# Minibinder edits against the FtsQ POTRA domain

The target was the POTRA domain of FtsQ, a cell division protein from Caulobacter vibrioides.

Target sequence: FRLKTVHIRGASATAQADILKASGLYLDQPTLGMDLADVRDRVQGVGWVKDAKVVRMLPDTVLIAVEER

The site covered strand residues Thr5 to Arg9, Lys53 to Met57, Leu63 and Ala65, along with nearby loops and the helical residues Gln16 and Leu20. The binder was a 92-residue miniprotein.

Starting design: QGNLTVSSSAFADFIVDLAEALVKSGSESARELLDSLRRRLGRSPEEIKEVLKEFAEAHGIDVDDEFFRDDDIIEQMASNIISFLEEMLGLS

Backbone model:
Amino acid sequence: FRLKTVHIRGASATAQADILKASGLYLDQPTLGMDLADVRDRVQGVGWVKDAKVVRMLPDTVLIAVEER
Amino acid sequence: QGNLTVSSSAFADFIVDLAEALVKSGSESARELLDSLRRRLGRSPEEIKEVLKEFAEAHGIDVDDEFFRDDDIIEQMASNIISFLEEMLGLS
Repeated sequence: FRLKTVHIRGASATAQADILKASGLYLDQPTLGMDLADVRDRVQGVGWVKDAKVVRMLPDTVLIAVEER
Repeated sequence: QGNLTVSSSAFADFIVDLAEALVKSGSESARELLDSLRRRLGRSPEEIKEVLKEFAEAHGIDVDDEFFRDDDIIEQMASNIISFLEEMLGLS
């Protein structure tokens, strides 16, 4: 299983690029081996993000749900 | 990063919309669905389908029958809903 898609909820289309960049996720990385806690911590480091939840949606998707400040 | 796609899919939207609706109604409904799916995962795709349709209809969430045409897709959907509910309820 390899990562193909990131689904982002709770952010505008223009803000999603910042979340994706901060996440450290990349195309074709193994989905079973991802450190989701690290992804969540990276996304929560974005200044306007109040809270982030990160879920592995097998086989090829990660969901990032954010709450804006 | 590179060419990683940020997109919305009907499959992911259904999972998120259902889970958010249940949590907004109160954590009890979300836990009921979570427990029901946990008991059936890997055992009864037909019961999983019925449970998901029942909860979706109760919360006005549109159900695409294509999500339920394949037992493997039904099991994958159940697994993904379980994971999302666990995260939203602070259980993961």

All structures and binding effects here were computed, not measured, and may be mistaken. Each round made one edit to the best design so far and was judged against that design.

Round 1. N80L put a hydrophobic side chain in place of Asn80, in the binder's fifth helix. The starting design could not be placed reliably on the target, so Asn80 had no known partners. The edit was computed to be unfavorable. The placement stayed uncertain, leaving no contacts to explain the result.

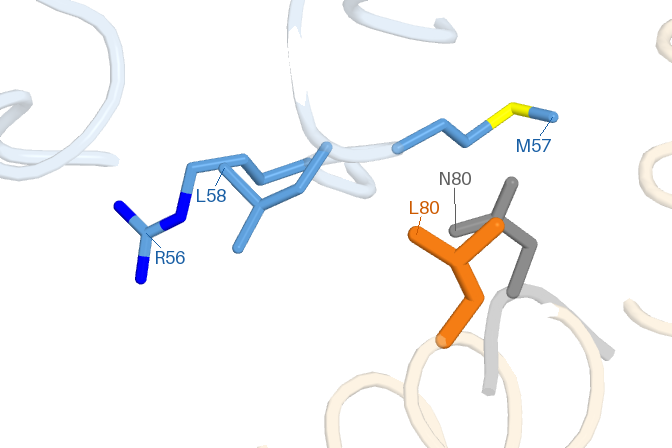
N80L is shown near target Arg56, Met57 and Leu58, with the old side chain gray, the new one orange and the target's residues blue. Only one of the repeated predictions is pictured each time, with dashes for its possible hydrogen bonds; the text goes by what most predictions agree on, which may be fewer bonds.

Round 2. V6H exchanged Val6, in the binder's N-terminal loop and likewise without assignable contacts, for a larger, more polar ring. This was predicted to destabilize the complex. The binder still had no dependable position, though histidine may have been a poor substitute for a compact hydrophobic group.

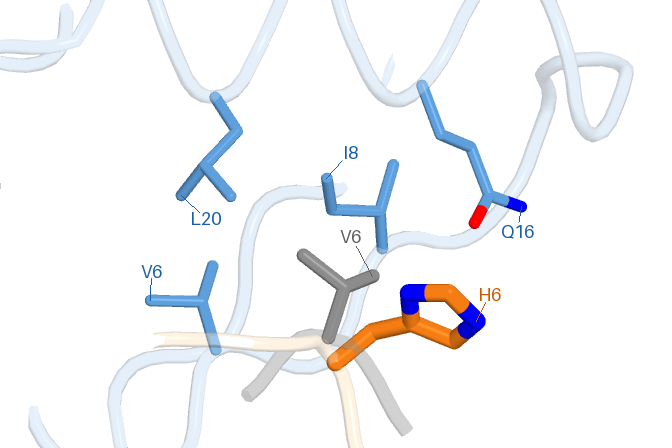
V6H is shown with target Val6, Ile8, Gln16 and Leu20.

Round 3. F84M replaced the aromatic ring of Phe84, in the fifth helix, with a flexible chain. What the ring touched was unresolved. The change was computed to be unfavorable, and the docking remained unclear. Losing a broad, rigid packing surface was one possible cause.

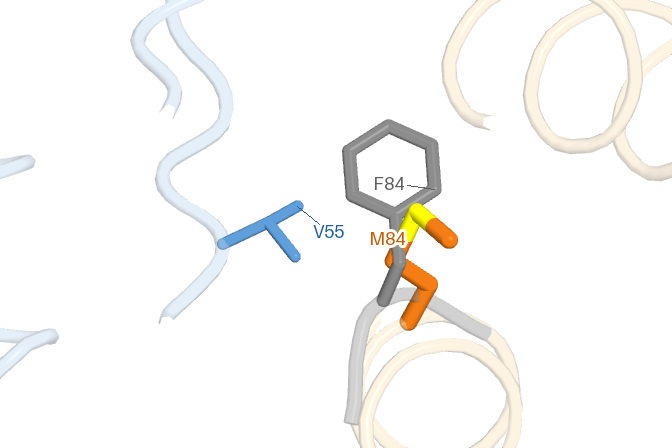
F84M is shown beside target Val55, with the old binder laid onto the new pose.

Round 4. M88R introduced a positive charge one turn further along that helix, where Met88 had no established partners. The prediction was that it destabilized the complex. No trustworthy arrangement emerged to show why.

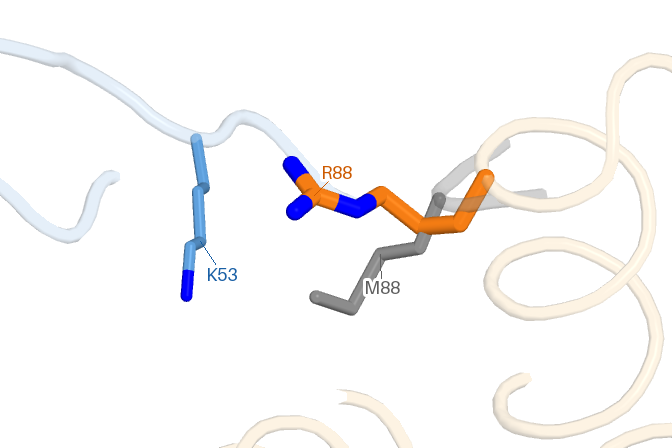
M88R is shown near target Lys53, with the earlier binder superimposed on the new model.

Round 5. V16A trimmed Val16, in the binder's first helix, to a methyl group, again with no contacts to go on. The smaller residue was computed to be unfavorable. The binder's position was still undefined, so a loss of hydrophobic packing could only be suspected.

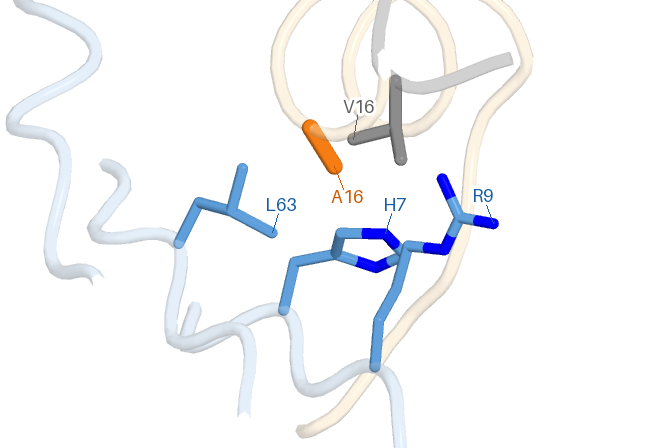
V16A is shown with target His7, Arg9 and Leu63.

Round 6. N3A removed the amide of Asn3, an N-terminal loop residue whose neighbors on the target were unknown. Predicted stability was essentially unchanged. The edit did not settle where the binder sat and was not kept.

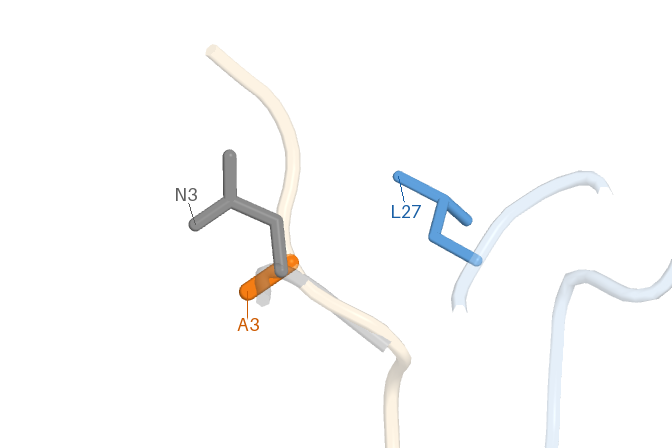
N3A is shown next to target Leu27.

Round 7. S9E placed a longer, acidic side chain at Ser9, in the loop just before the first helix. The serine had no reliable contacts. This edit was predicted to destabilize the complex, for reasons the still uncertain model could not reveal. The starting sequence remained the best design so far.

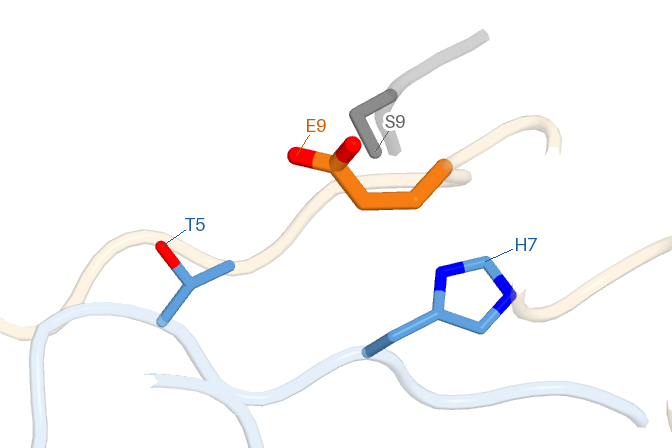
S9E is shown with target Thr5 and His7.

Round 8. F11E turned Phe11, in the first helix and also without defined partners, from aromatic to acidic. The edit was computed to be favorable and was carried forward. The binder now took up a credible position, with Glu11 resting against target Met57. That contact alone hardly explained the gain. Glutamate may have suited a partly exposed spot, or removing the ring may have let the helix seat better.

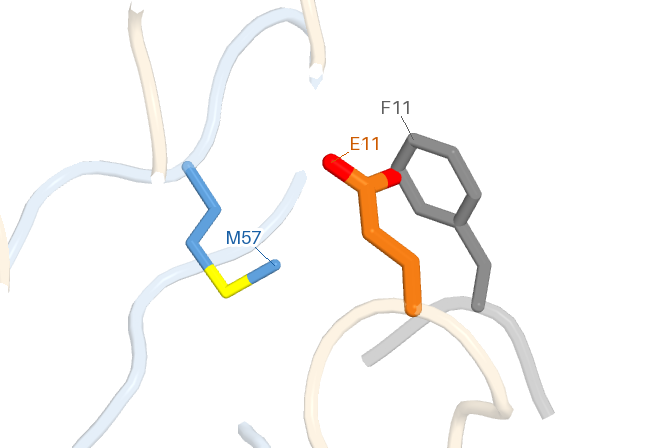
F11E is shown beside target Met57.

Round 9. Q76N shortened Gln76, a fifth-helix residue that lay against target Leu58. The computed effect was about neutral, and the edit was not retained. Asn76 formed a hydrogen bond to the backbone of Leu58 in place of the packing contact, apparently an even trade.

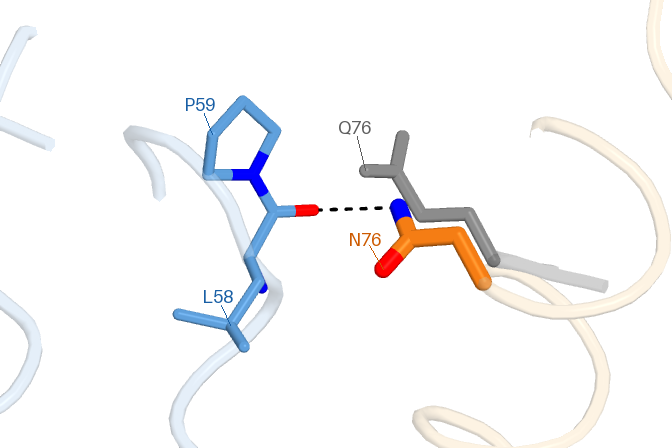
Q76N is shown with target Leu58 and Pro59.

Round 10. L4N put an amide at binder Leu4, which nestled among target Leu3, Lys4, Thr5, Val6, Leu20, Leu25, Tyr26 and Leu27. It was predicted to destabilize the complex. Asn4 only grazed Leu27 and lost the other contacts. This leucine-rich pocket probably needed a nonpolar side chain to fill it, and offered little to repay an amide for leaving water.

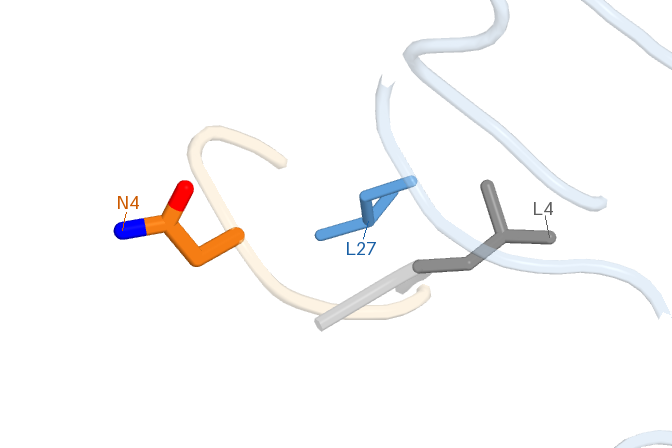
L4N is shown near target Leu27, with the old binder overlaid on the new pose.

Round 11. V16D brought a negative charge to binder Val16, which sat against target Arg9 and Leu63. The result was computed to be strongly unfavorable, and the binder could no longer be placed with confidence. Despite the nearby arginine, the position seemed to need hydrophobic bulk against Leu63 and the aliphatic stem of Arg9. That reading also fitted the alanine of round 5.

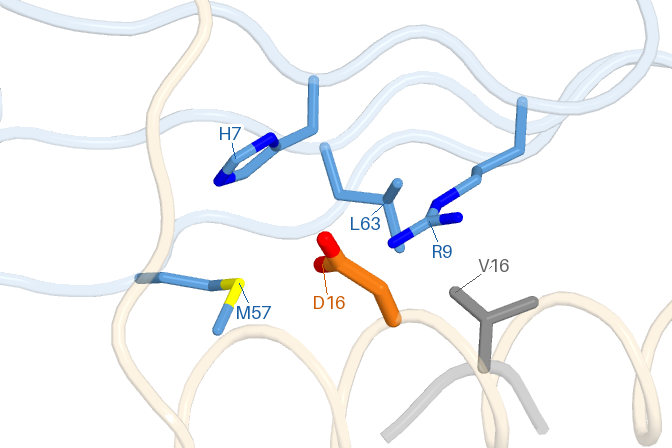
V16D is shown with target His7, Arg9, Met57 and Leu63.

Round 12. V6R substituted a long, charged side chain for binder Val6, which touched target Ile8 and Leu20. Arginine was predicted to destabilize the complex. It left both partners and lay against target Gln16. Elsewhere, binder Leu4 lost contact with target Thr5, while binder Gln76 gained a hydrogen bond to the target's Leu58 backbone. As with histidine in round 2, a larger polar residue probably fitted this hydrophobic patch poorly.

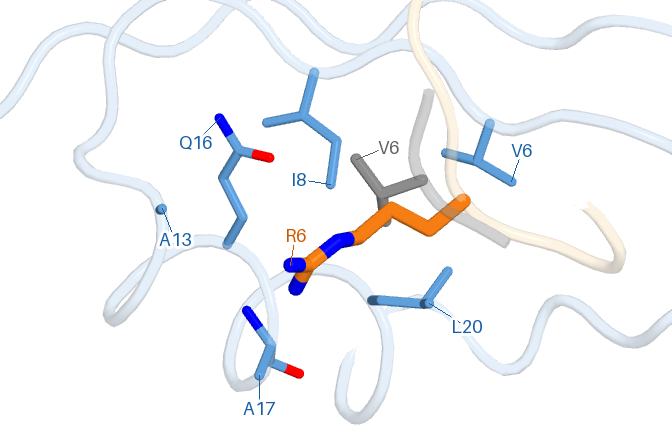
V6R is shown among target Val6, Ile8, Ala13, Gln16, Ala17 and Leu20.

Round 13. F84Y added a hydroxyl to binder Phe84, whose ring covered target Val55, Leu63 and Ala65. This was computed to be favorable and joined F11E in the best design so far. Tyr84 stayed on Val55 and Leu63 but no longer reached Ala65 in this model, so the contacts did not account for the gain. Together with the methionine of round 3, the result suggested that an aromatic ring suited this strand surface.

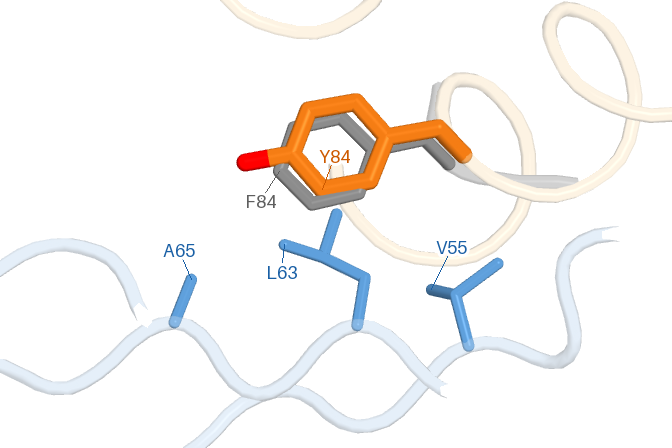
F84Y is shown with target Val55, Leu63 and Ala65.

Round 14. E87D kept the charge but shortened binder Glu87, which extended from the fifth helix to target Lys53 and Val55. The shorter acid was predicted to destabilize the complex. Asp87 touched only Lys53, and binder Asn80 lost its hydrogen bond to the target's Leu58 backbone. Glutamate's extra reach probably mattered, as might its greater preference for helices.

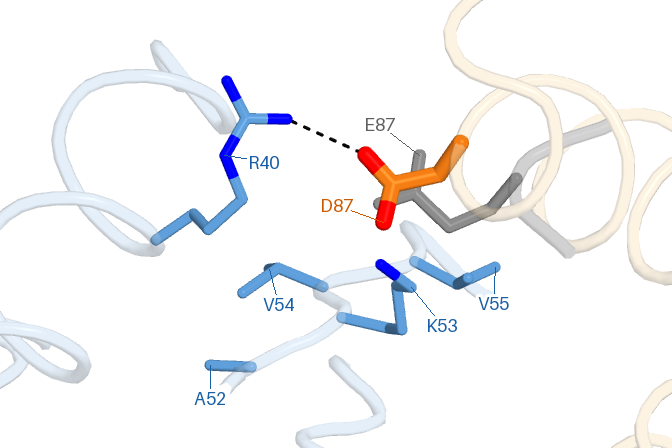
E87D is shown with target Arg40, Ala52, Lys53, Val54 and Val55.

Round 15. Q1N shortened the binder's first residue, Gln1, which was hydrogen-bonded to the backbone of target Lys21. The complex was predicted to be about as stable as before, and glutamine stayed. Asn1 gave up the hydrogen bond and leaned on target Tyr26, suggesting that the chain end could shift at little cost.

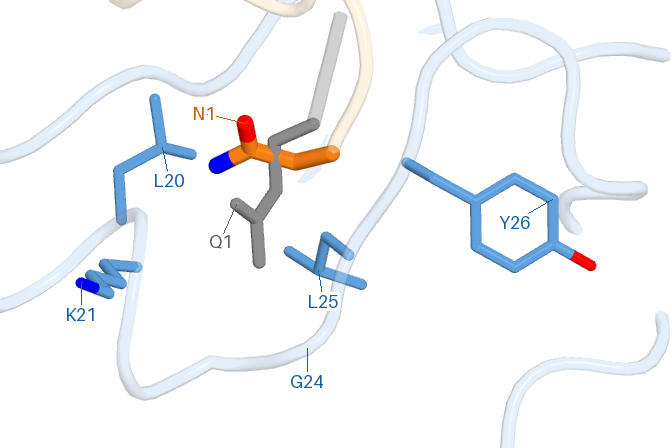
Q1N is shown with target Leu20, Lys21, Gly24, Leu25 and Tyr26.

Round 16. M88L swapped binder Met88, which lay along target Lys53, for a branched hydrophobic residue. The edit was predicted to stabilize the complex greatly and was kept. Leu88 had the same partner, but contacts changed elsewhere. Binder Ser7 gained packing and a hydrogen bond with target His7, and binder Asn80 came to rest on target Leu58. Binder Val6 lost target Leu20, and binder Ala12 lost target Met57. The less flexible leucine may have steadied the helix and adjusted the whole fit. In hindsight, the arginine of round 4 may have been repelled by Lys53.

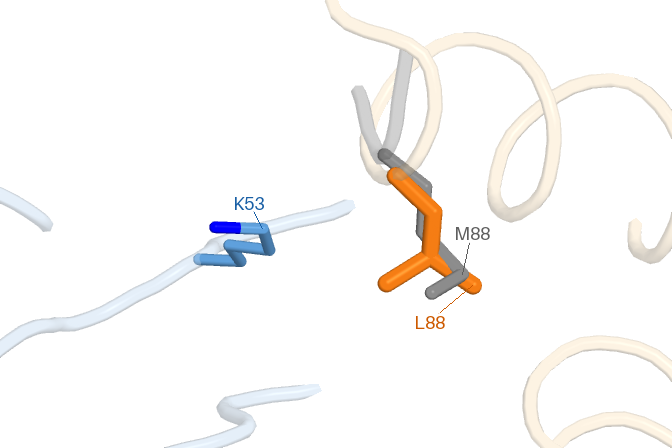
M88L is shown beside target Lys53.

The best design overall carried F11E, F84Y and M88L. It was computed to be far more favorable than the start, and its interface was modelled with confidence.

Final design: QGNLTVSSSAEADFIVDLAEALVKSGSESARELLDSLRRRLGRSPEEIKEVLKEFAEAHGIDVDDEFFRDDDIIEQMASNIISYLEELLGLS

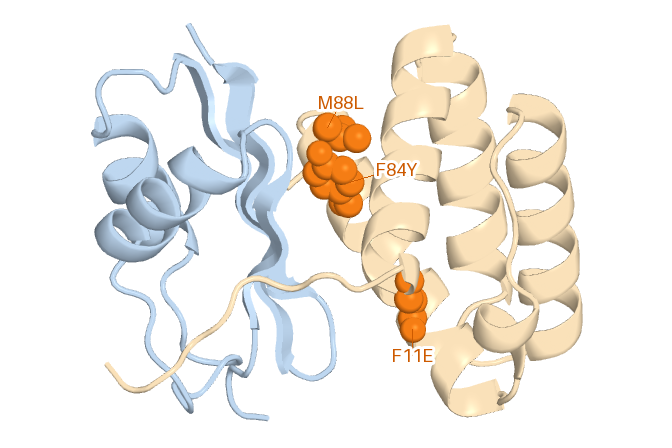
The whole final complex is shown with the target pale blue, the binder pale orange and the side chains that differ from the start as orange spheres.

The predictions favored a binder that engaged this target through its N-terminal loop and two helices. In the loop, Leu4 filled the pocket around target Leu3, Leu20, Leu25 and Leu27, and Val6 met target Ile8. Both positions favored aliphatic side chains over the polar ones tried. Binder Thr5 and Ser7 made backbone hydrogen bonds with target Val6, and Ser7 also engaged target His7.

In the first helix, the predictions favored valine at position 16, against target Arg9 and Leu63. They also preferred glutamate to phenylalanine at position 11, although Glu11 made no direct contact in the final model. Binder Asp13 and Asp17 formed salt bridges with target Arg9, and binder Ile15 covered target Met57, but no edit tested these residues.

In the fifth helix, the preferred residues were tyrosine at position 84, which touched target Val55, Leu63 and Ala65 in the final model, glutamate at 87 to span target Lys53 and Val55, and leucine at 88 against Lys53. Asparagine at 80 supplied a hydrogen bond to the target's Leu58 backbone that a leucine side chain could not make. Positions 1, 3 and 76 tolerated the substitutions tried.

The predictions argued against polar or charged residues at binder positions 4, 6 and 16, above all aspartate at 16. They also disfavored shrinking position 16 or 87, losing the ring at 84, and placing glutamate at 9, leucine at 80 or arginine at 88.